# Side-chain swaps in an antibody against a thioredoxin-like protein

The target was a bacterial thioredoxin-like fold domain-containing protein.

Target sequence (residues carry no prefix): MKSVKVFGPGCKRCETTEKMVRDAAAKLGIDVAIEKVTDARSIAIAGVMSTPGLAVDGKLVHAGGLPDEARLEKWLTA

Starting antibody Fv (heavy chain H:, light chain L:, each numbered sequentially): VH: QVQLVQSGAEVKKPGASVKVSCKASGYTSTVRNYHWVRQAPGQGLEWMGRIVLTLGTTKYAPRLQDRVTMTRDTSTSTVYMELSSLRSEDTAVYYCARRGKPSYEDGSPIDYWGQGTTVTVSS VL: DVVMTQSPLSLPVTLGQPASISCKSSQSVQHNKDLIFLNWFQQRPGQSPRRLIYKASNRASGVPDRFSGSGSGTDFTLKISRVEAEDVGVYYCMQSFTEPYTFGQGTRLEIK

Backbone model:
């Protein structure tokens, strides 16, 4: 499985990012474990300067706005 | 019901390469991730890697990554595994396998198995 | 790599008696209480493997209810409540928590 963290305070963009991850995983036929990180201190420590942030297997791959779908698919299959 | 049909048995000499095919039948394109697993005679199962059918992206077991190549043909729903620089230790039955249903968070990446392809490497 | 250790490796059983197979992982293969990346397969003589159990305890379609799985974290068990002749074969656990996916050594079940 791929371990995925979605960083953000629970806004609509954060919810949309989580849904994009779930939809991509289903499309690709991979298992994901999604953790929501909403604590502001944890978000800052992770180096997320703009939410939503996205980490895959412990690497921060995206911050700020919705991720690009094609790039998300590459991160989930790396 | 998904059926995975693999290419026939192969006999190879050390140093050669082998390419095994696996074709899915009786199912539509919603399940997109294929795995290769091998079994030496009288031994257990070894995961070799996987390929995402639609993207062609691969992940290989570290032990094999220098010698294994996985490819696909989306038009025929076929995946391929090629193992190069064959050694006698590569004598095994090679299986393709895949997920049964599209899902995430179910932890079941391998549901259906092909019939296996015997590869014999001998001098 | 996550090492999967099965015991016993050879399991002779009298027909109609229960059987139990242990699988231990070198690290947790569980994300949370509901999401456990532990699978069981059966391989009958001369056949391809067949999925028995996923998520540690869920029976695959068509698997008899005499098969059950349990466990969490690093310790897992496959049980057969009443062994039948058709249960002869090798049983493998597999973790799908992290790539590379890894199998236990196998447990060969035989009728004595």
């Amino acid at each position: 499985m791929k371990s995925v963290k979605v960083f953000g305070p629970g806004c609509k963009r954060c919810e949309t990012t989580e849904k994009m991850v779930r939809d991509a995983a289903a499309k690709l036929g991979i298992d994901v474990a999604i953790e929501k990180v909403t604590d502001a201190r944890s978000i800052a420590i992770a180096g997320v300067m703009s939410t939503p942030g996205l980490a895959v297997d412990g690497k921060l791959v995206h911050a700020g706005g919705l991720p690009d779908e094609a790039r998300l698919e590459k991160w989930l299959t790396a | 019901q998904v059926q995975l049909v693999q290419s026939g048995a192969e006999v190879k000499k050390p140093g050669a390469s082998v390419k095994v095919s696996c074709k899915a039948s009786g199912y539509t394109s919603t399940v997109r991730n294929y795995h290769w697993v091998r079994q030496a005679p009288g031994q257990g199962l070894e995961w070799m890697g996987r390929i995402v059918l639609t993207l062609g992206t691969t992940k290989y077991a570290p032990r094999l990554q220098d010698r294994v190549t996985m490819t696909r043909d989306t038009s025929t729903s076929t995946v391929y595994m090629e193992l190069s620089s064959l050694r006698s230790e590569d004598t095994a039955v090679y299986y393709c396998a895949r997920r049964g249903k599209p899902s995430y968070e179910d932890g079941s990446p391998i549901d259906y198995w092909g019939q296996g392809t015997t590869v014999t490497v001998s001098s | 790599d996550v090492v999967m250790t099965q015991s016993p490796l050879s399991l002779p059983v009298t027909l109609g008696q229960p059987a139990s197979i242990s699988c231990k992982s070198s690290q947790s293969v569980q994300h949370n209480k509901d999401l456990i990346f532990l699978n069981w397969f059966q391989q009958r003589p001369g056949q391809s493997p067949r999925r028995l159990i996923y998520k540690a305890s869920n029976r695959a379609s068509g698997v008899p209810d005499r098969f059950s799985g349990s466990g969490s974290g690093t310790d897992f068990t496959l049980k057969i409540s009443r062994v039948e002749a058709e249960d002869v074969g090798v049983y493998y656990c597999m973790q799908s928590f992290t790539e590379p996916y890894t199998f236990g050594q196998g447990t060969r079940l035989e009728i004595k």

All structures and binding outcomes described here were predicted by computation, and none was measured.

## Variant 1: H:G107S

H:G107S added a side chain in CDR-H3, where the glycine backbone hydrogen-bonded to D31. The result was a large predicted loss, so the starting design was retained. The variant could not be placed reliably on the target, perhaps because the loop needs glycine's small size or flexibility.

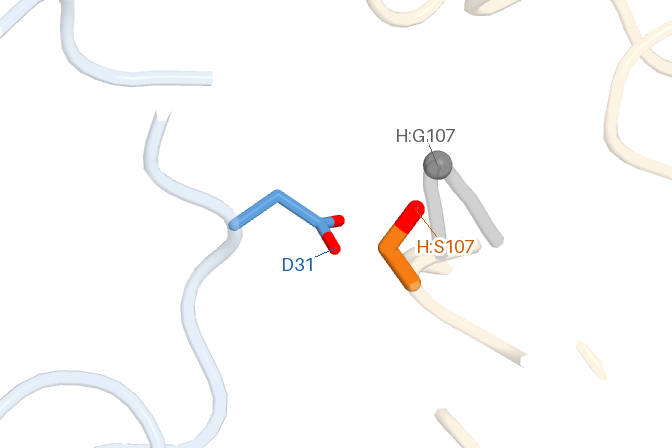
H:G107S near D31, overlaid on the starting pose, with the old residue gray, the new one orange and the target blue. Only one of the repeated predictions is pictured each time, with dashes for its possible hydrogen bonds; only those that persist from model to model count as bonds in the text.

## Variant 2: H:R99W

H:R99W replaced a CDR-H3 arginine that lay against G29, hydrogen-bonded to its backbone and formed a salt bridge with D31. Predicted binding hardly changed, and the swap was not kept. Tryptophan only grazed G29, while L:H31 gained contact with M1. The contacts did not explain why losing the arginine cost so little.

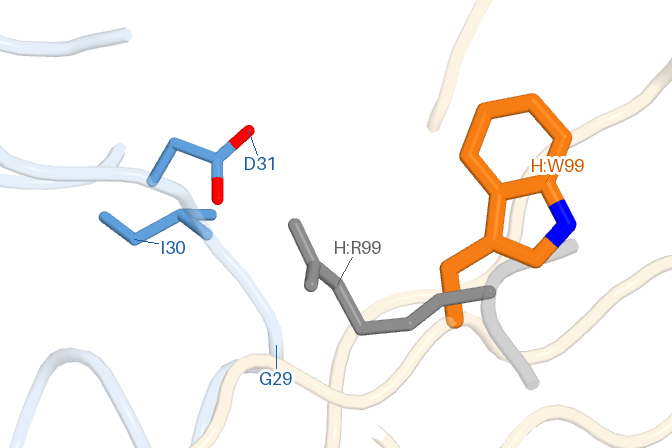
H:R99W beside target residues G29, I30 and D31.

## Variant 3: H:T30D/L:S96T

H:T30D altered a CDR-H1 residue that brushed A26 and K27, and L:S96T altered a CDR-L3 residue that shared a backbone hydrogen bond with M1. The predicted effect was negative, and the pair was set aside.

H:D30 formed a salt bridge with K27, and L:T96 kept the M1 bond. However, the antibody shifted, losing the H:T57 hydrogen bond to T77 and the H:E105 salt bridge to R22. The rearrangement may have cost more than the new contacts supplied.

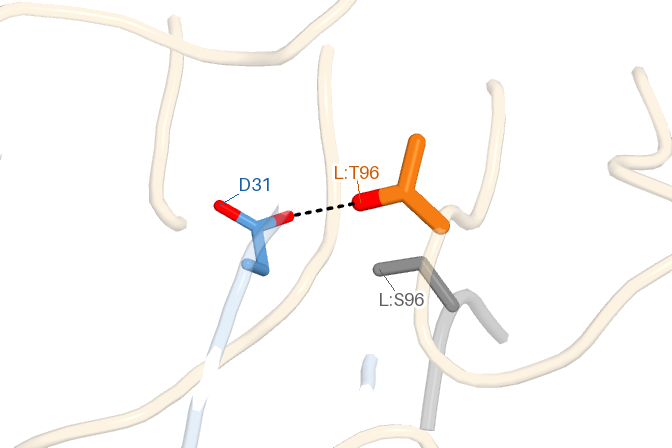
L:S96T shown with target residue D31.

## Variant 4: H:N33L

H:N33L removed a CDR-H1 asparagine that hydrogen-bonded to the G29 backbone. Predicted binding was much stronger, making this the best design so far.

H:L33 and its neighbor H:R32 now made backbone-to-backbone hydrogen bonds with L28 and K27, respectively, and L:H31 reached M1. Leucine probably seated the loop better against the end of this target helix, outweighing the loss of the H:E105 salt bridge to R22 and the L:S96 bond to M1.

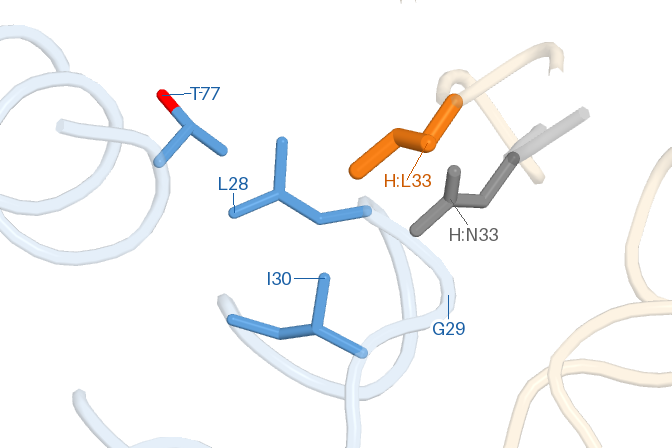
H:N33L among target residues L28, G29, I30 and T77.

## Variant 5: L:F37K

With H:N33L carried forward, L:F37K replaced a CDR-L1 ring resting on M1 and D31. The swap was predicted to be very harmful and was dropped. Lysine formed a salt bridge with D31 but left M1, and the H:E105 and H:D106 backbones lost their bonds to D31. A flexible, charged side chain apparently could not replace the ring's broad packing surface.

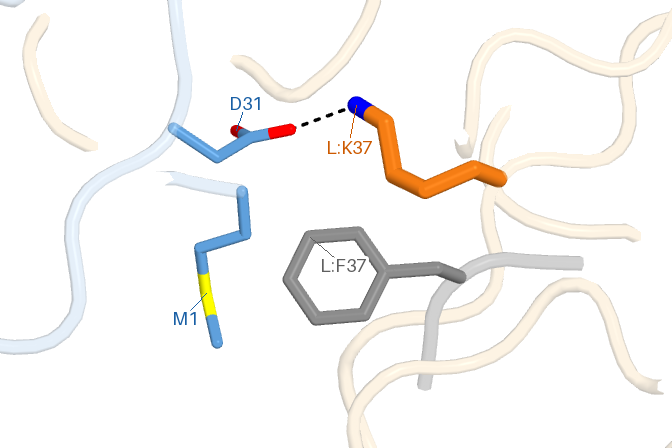
L:F37K beside target residues M1 and D31.

## Variant 6: H:D106S/H:G107S

H:D106S/H:G107S changed two CDR-H3 residues whose backbones bonded to D31; the aspartate also held a negative charge near that acidic residue. Predicted binding was weaker, and neither swap was kept. H:S106 made no lasting contact, and H:S107 only skimmed D31. Losing glycine may again have disturbed the loop, though this variant did not separate the two swaps.

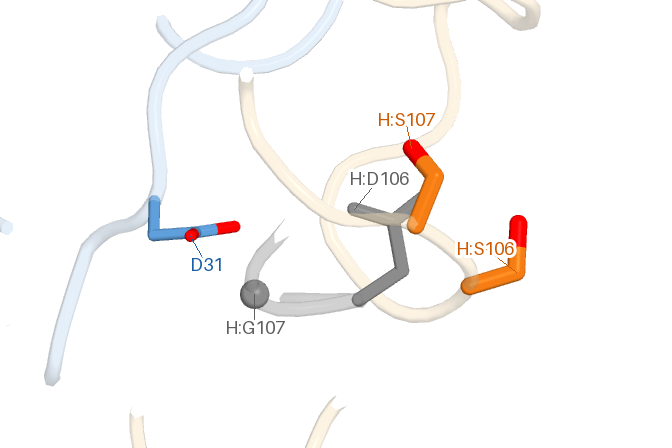
H:D106S/H:G107S near target residue D31.

## Variant 7: H:S108T/L:H31F

H:S108T changed a CDR-H3 serine in faint contact with D31, while L:H31F replaced a CDR-L1 histidine lying against M1 and A33. The predicted effect was neutral, so the best design so far stood. Threonine remained marginal, and phenylalanine kept both contacts and added E35. That extra packing may have been offset by losses such as the H:E105 bond to D31.

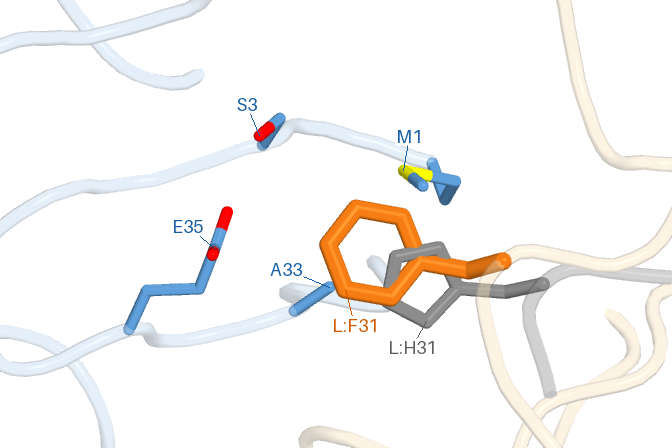
L:H31F with target residues M1, S3, A33 and E35.

## Variant 8: H:V31W/H:S103F

H:V31W enlarged a CDR-H1 valine that lightly touched A26 through G29, and H:S103F enlarged a CDR-H3 serine that skimmed A25, A26, G29 and I30. A large predicted loss followed, and both were discarded. No dependable bound arrangement emerged. One or both rings probably lacked room around the helix end.

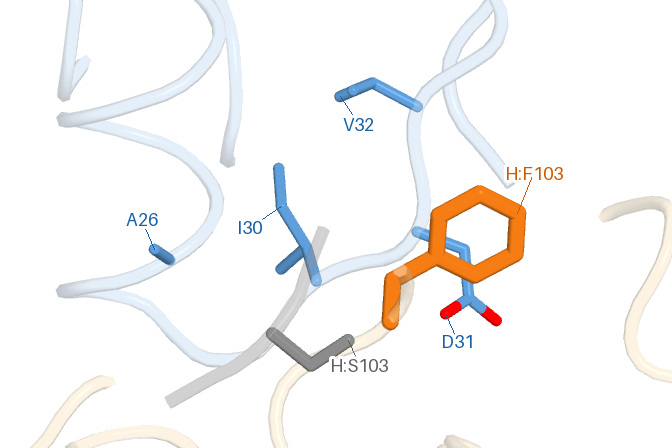
H:S103F with target residues A26, I30, D31 and V32.

## Variant 9: H:V52I

H:V52I added one carbon to a CDR-H2 side chain packed against T77. Predicted binding was much weaker, so valine stayed. Isoleucine still touched T77, but H:L55 lost contact with E73 and H:E105 lost its bond to D31. A tight fit is plausible, although these modest changes did not fully explain the size of the loss.

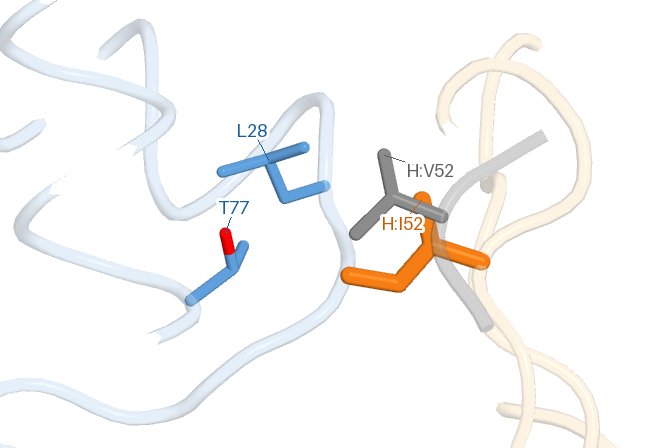
H:V52I beside target residues L28 and T77.

## Variant 10: H:P102V/H:S103G

In CDR-H3, H:P102V/H:S103G replaced a proline resting on A26 and the serine skimming the same helix end. The pair was predicted to be harmless but was not adopted. Neither new residue held a steady contact, and backbone bonds involving G29, D31 and V32 disappeared. R22 gained a hydrogen bond with H:Y104 and a salt bridge with H:E105, which may have compensated.

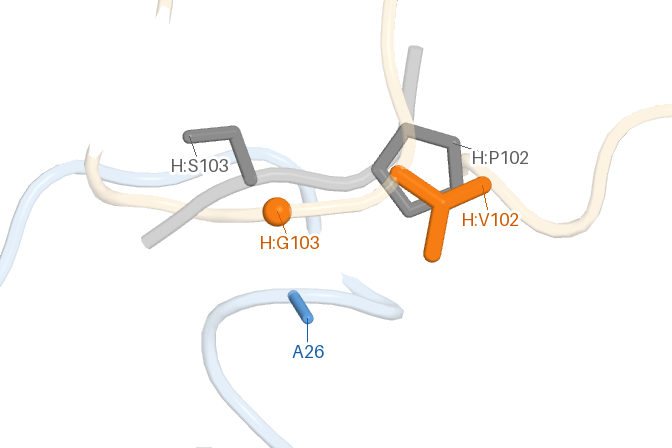
H:P102V/H:S103G near target residue A26.

## Variant 11: H:E105Q/H:D106S

H:E105Q/H:D106S neutralized two CDR-H3 acids whose backbones bonded to D31. Predicted binding stayed level, and the best design so far was unchanged. Both bonds survived, and H:Q105 added one to the V32 backbone. The acidic side chains thus seemed dispensable, which points to H:G107S as the likelier problem in variant 6.

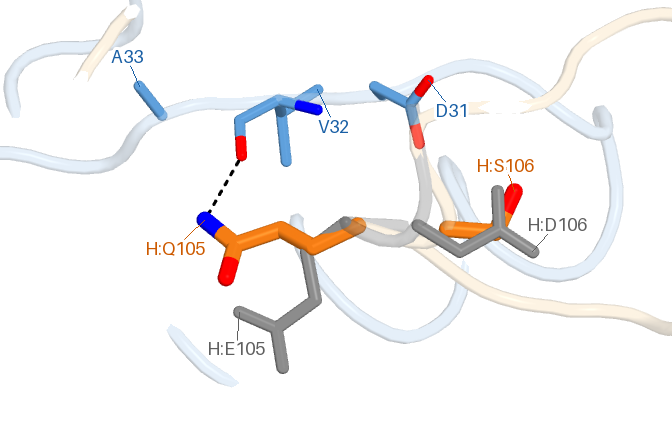
H:E105Q/H:D106S along target residues D31, V32 and A33.

## Variant 12: H:R99F

H:R99F removed the arginine that engaged G29 and paired with the charge of D31. The predicted effect was strongly negative, and arginine was retained.

Phenylalanine only brushed L28 and G29, and the antibody moved, breaking the H:L33 backbone bond to L28. Since tryptophan had been tolerated before H:N33L, the missing salt bridge alone is an insufficient explanation. Either the particular ring mattered, or the leucine-containing design depended more on arginine.

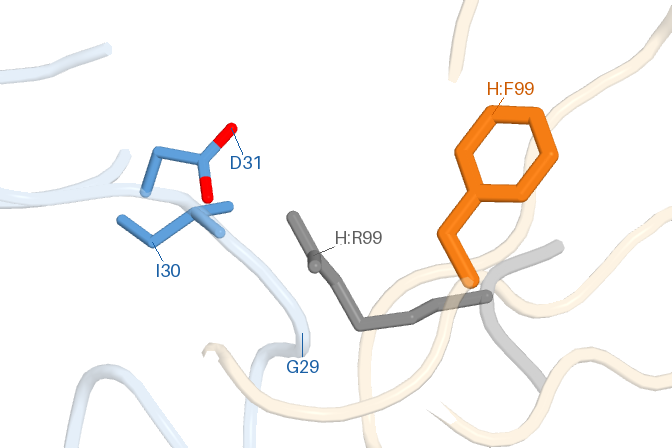
H:R99F beside target residues G29, I30 and D31.

## Variant 13: H:T30D/L:S96T

H:T30D/L:S96T was applied again, now alongside H:N33L, where H:T30 only grazed K27 and L:S96 only grazed M1. The pair gave a predicted gain, and this became the best design so far.

L:T96 restored the backbone bond to M1, while H:D30 lightly touched A26 and K27 without a salt bridge. H:T54 bonded to E73, the H:S103 backbone bonded to A26, and H:P109 settled against D31, although other CDR-H3 bonds to D31 and V32 were lost. The contrast with variant 3 suggests that H:N33L changed how the pair was accommodated. Neither swap can be credited alone.

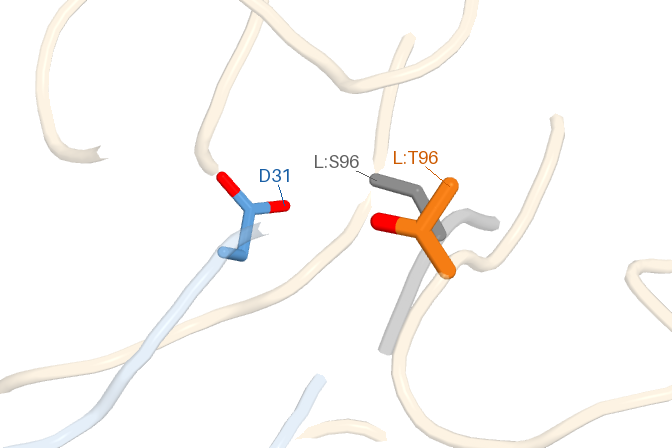
L:S96T shown with target residue D31.

## Variant 14: H:L33T/H:R50W

H:L33T replaced the leucine whose backbone bonded to L28, and H:R50W replaced a CDR-H2 arginine that lay against T77 and bonded to its backbone. Together they were predicted to be very harmful and were rejected.

Threonine kept the L28 bond and added another, while tryptophan touched T77 without bonding. H:T54 and H:L55 both lost E73, and H:S103 lost its bond to A26. The cause could have been the missing leucine, the bulky tryptophan or both.

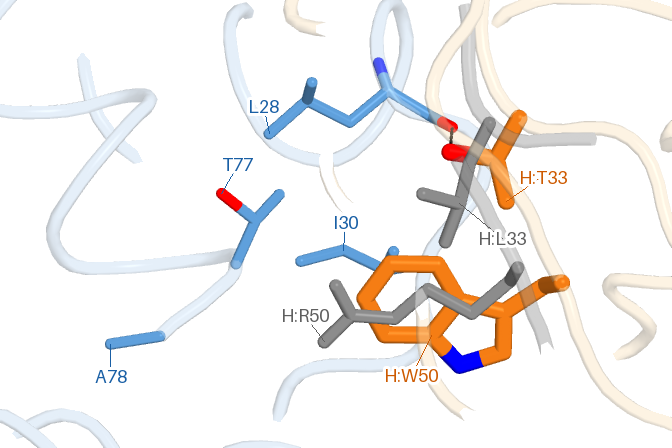
H:L33T/H:R50W with target residues L28, I30, T77 and A78.

## Variant 15: H:T54H

H:T54H exchanged the CDR-H2 threonine that hydrogen-bonded to E73. There was no clear predicted gain or loss, and threonine stayed. Histidine made the same bond, though H:L55 lost its E73 contact. Either hydrogen-bond donor appeared to suit this glutamate.

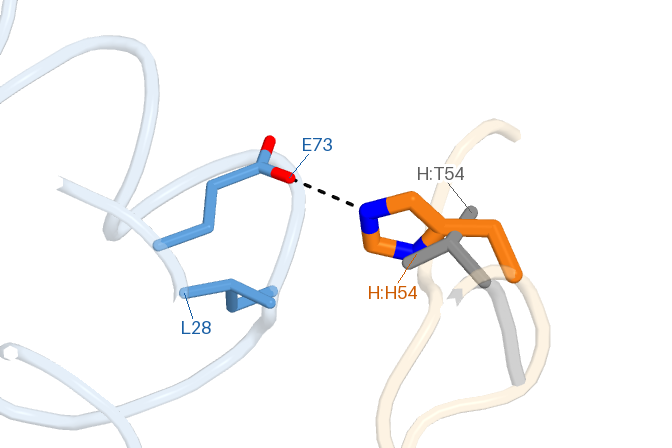
H:T54H beside target residues L28 and E73.

## The final design

The overall best was variant 13, carrying H:T30D/H:N33L/L:S96T, with much stronger predicted binding than the starting antibody.

Final sequences: VH: QVQLVQSGAEVKKPGASVKVSCKASGYTSDVRLYHWVRQAPGQGLEWMGRIVLTLGTTKYAPRLQDRVTMTRDTSTSTVYMELSSLRSEDTAVYYCARRGKPSYEDGSPIDYWGQGTTVTVSS VL: DVVMTQSPLSLPVTLGQPASISCKSSQSVQHNKDLIFLNWFQQRPGQSPRRLIYKASNRASGVPDRFSGSGSGTDFTLKISRVEAEDVGVYYCMQTFTEPYTFGQGTRLEIK

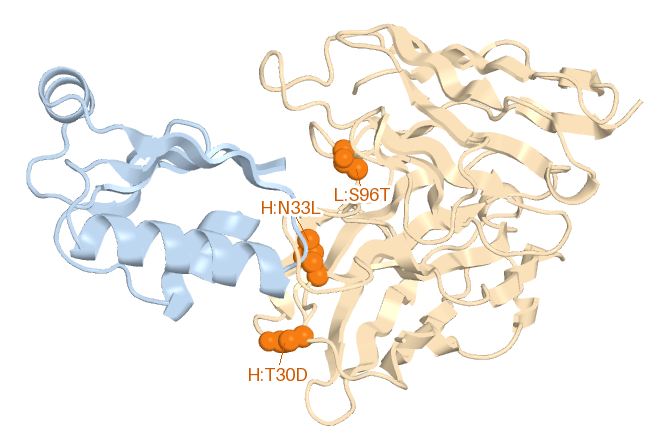
The final complex, with the target pale blue, the antibody pale orange and the changed side chains as orange spheres.

## What this target wants from a binder

The predictions favor a binder that grips the target backbone from A26 to G29. Leucine at H:33 was the only swap to give a predicted gain alone, apparently by positioning CDR-H1 for backbone hydrogen bonds. Alongside it, arginine at H:99 suits G29 and D31, and glycine is preferred at H:107. In the final model, H:R32 also paired with E73, and the H:Y104 ring covered R22, A25, A26 and V32.

At the target's last helix, the favored design has arginine at H:50 and a compact valine at H:52 against T77, with a hydrogen-bond donor at H:54 for E73. At M1, it has aromatic packing from L:31, L:37 and L:97, plus backbone bonds from L:96 and L:97. H:T30D/L:S96T was predicted to be helpful only after H:N33L.

The predictions argue against large rings at H:31 and H:103 together, isoleucine at H:52, phenylalanine at H:99, lysine at L:37 and the H:L33T/H:R50W pair. They also discourage adding a salt bridge at the expense of existing packing and hydrogen bonds.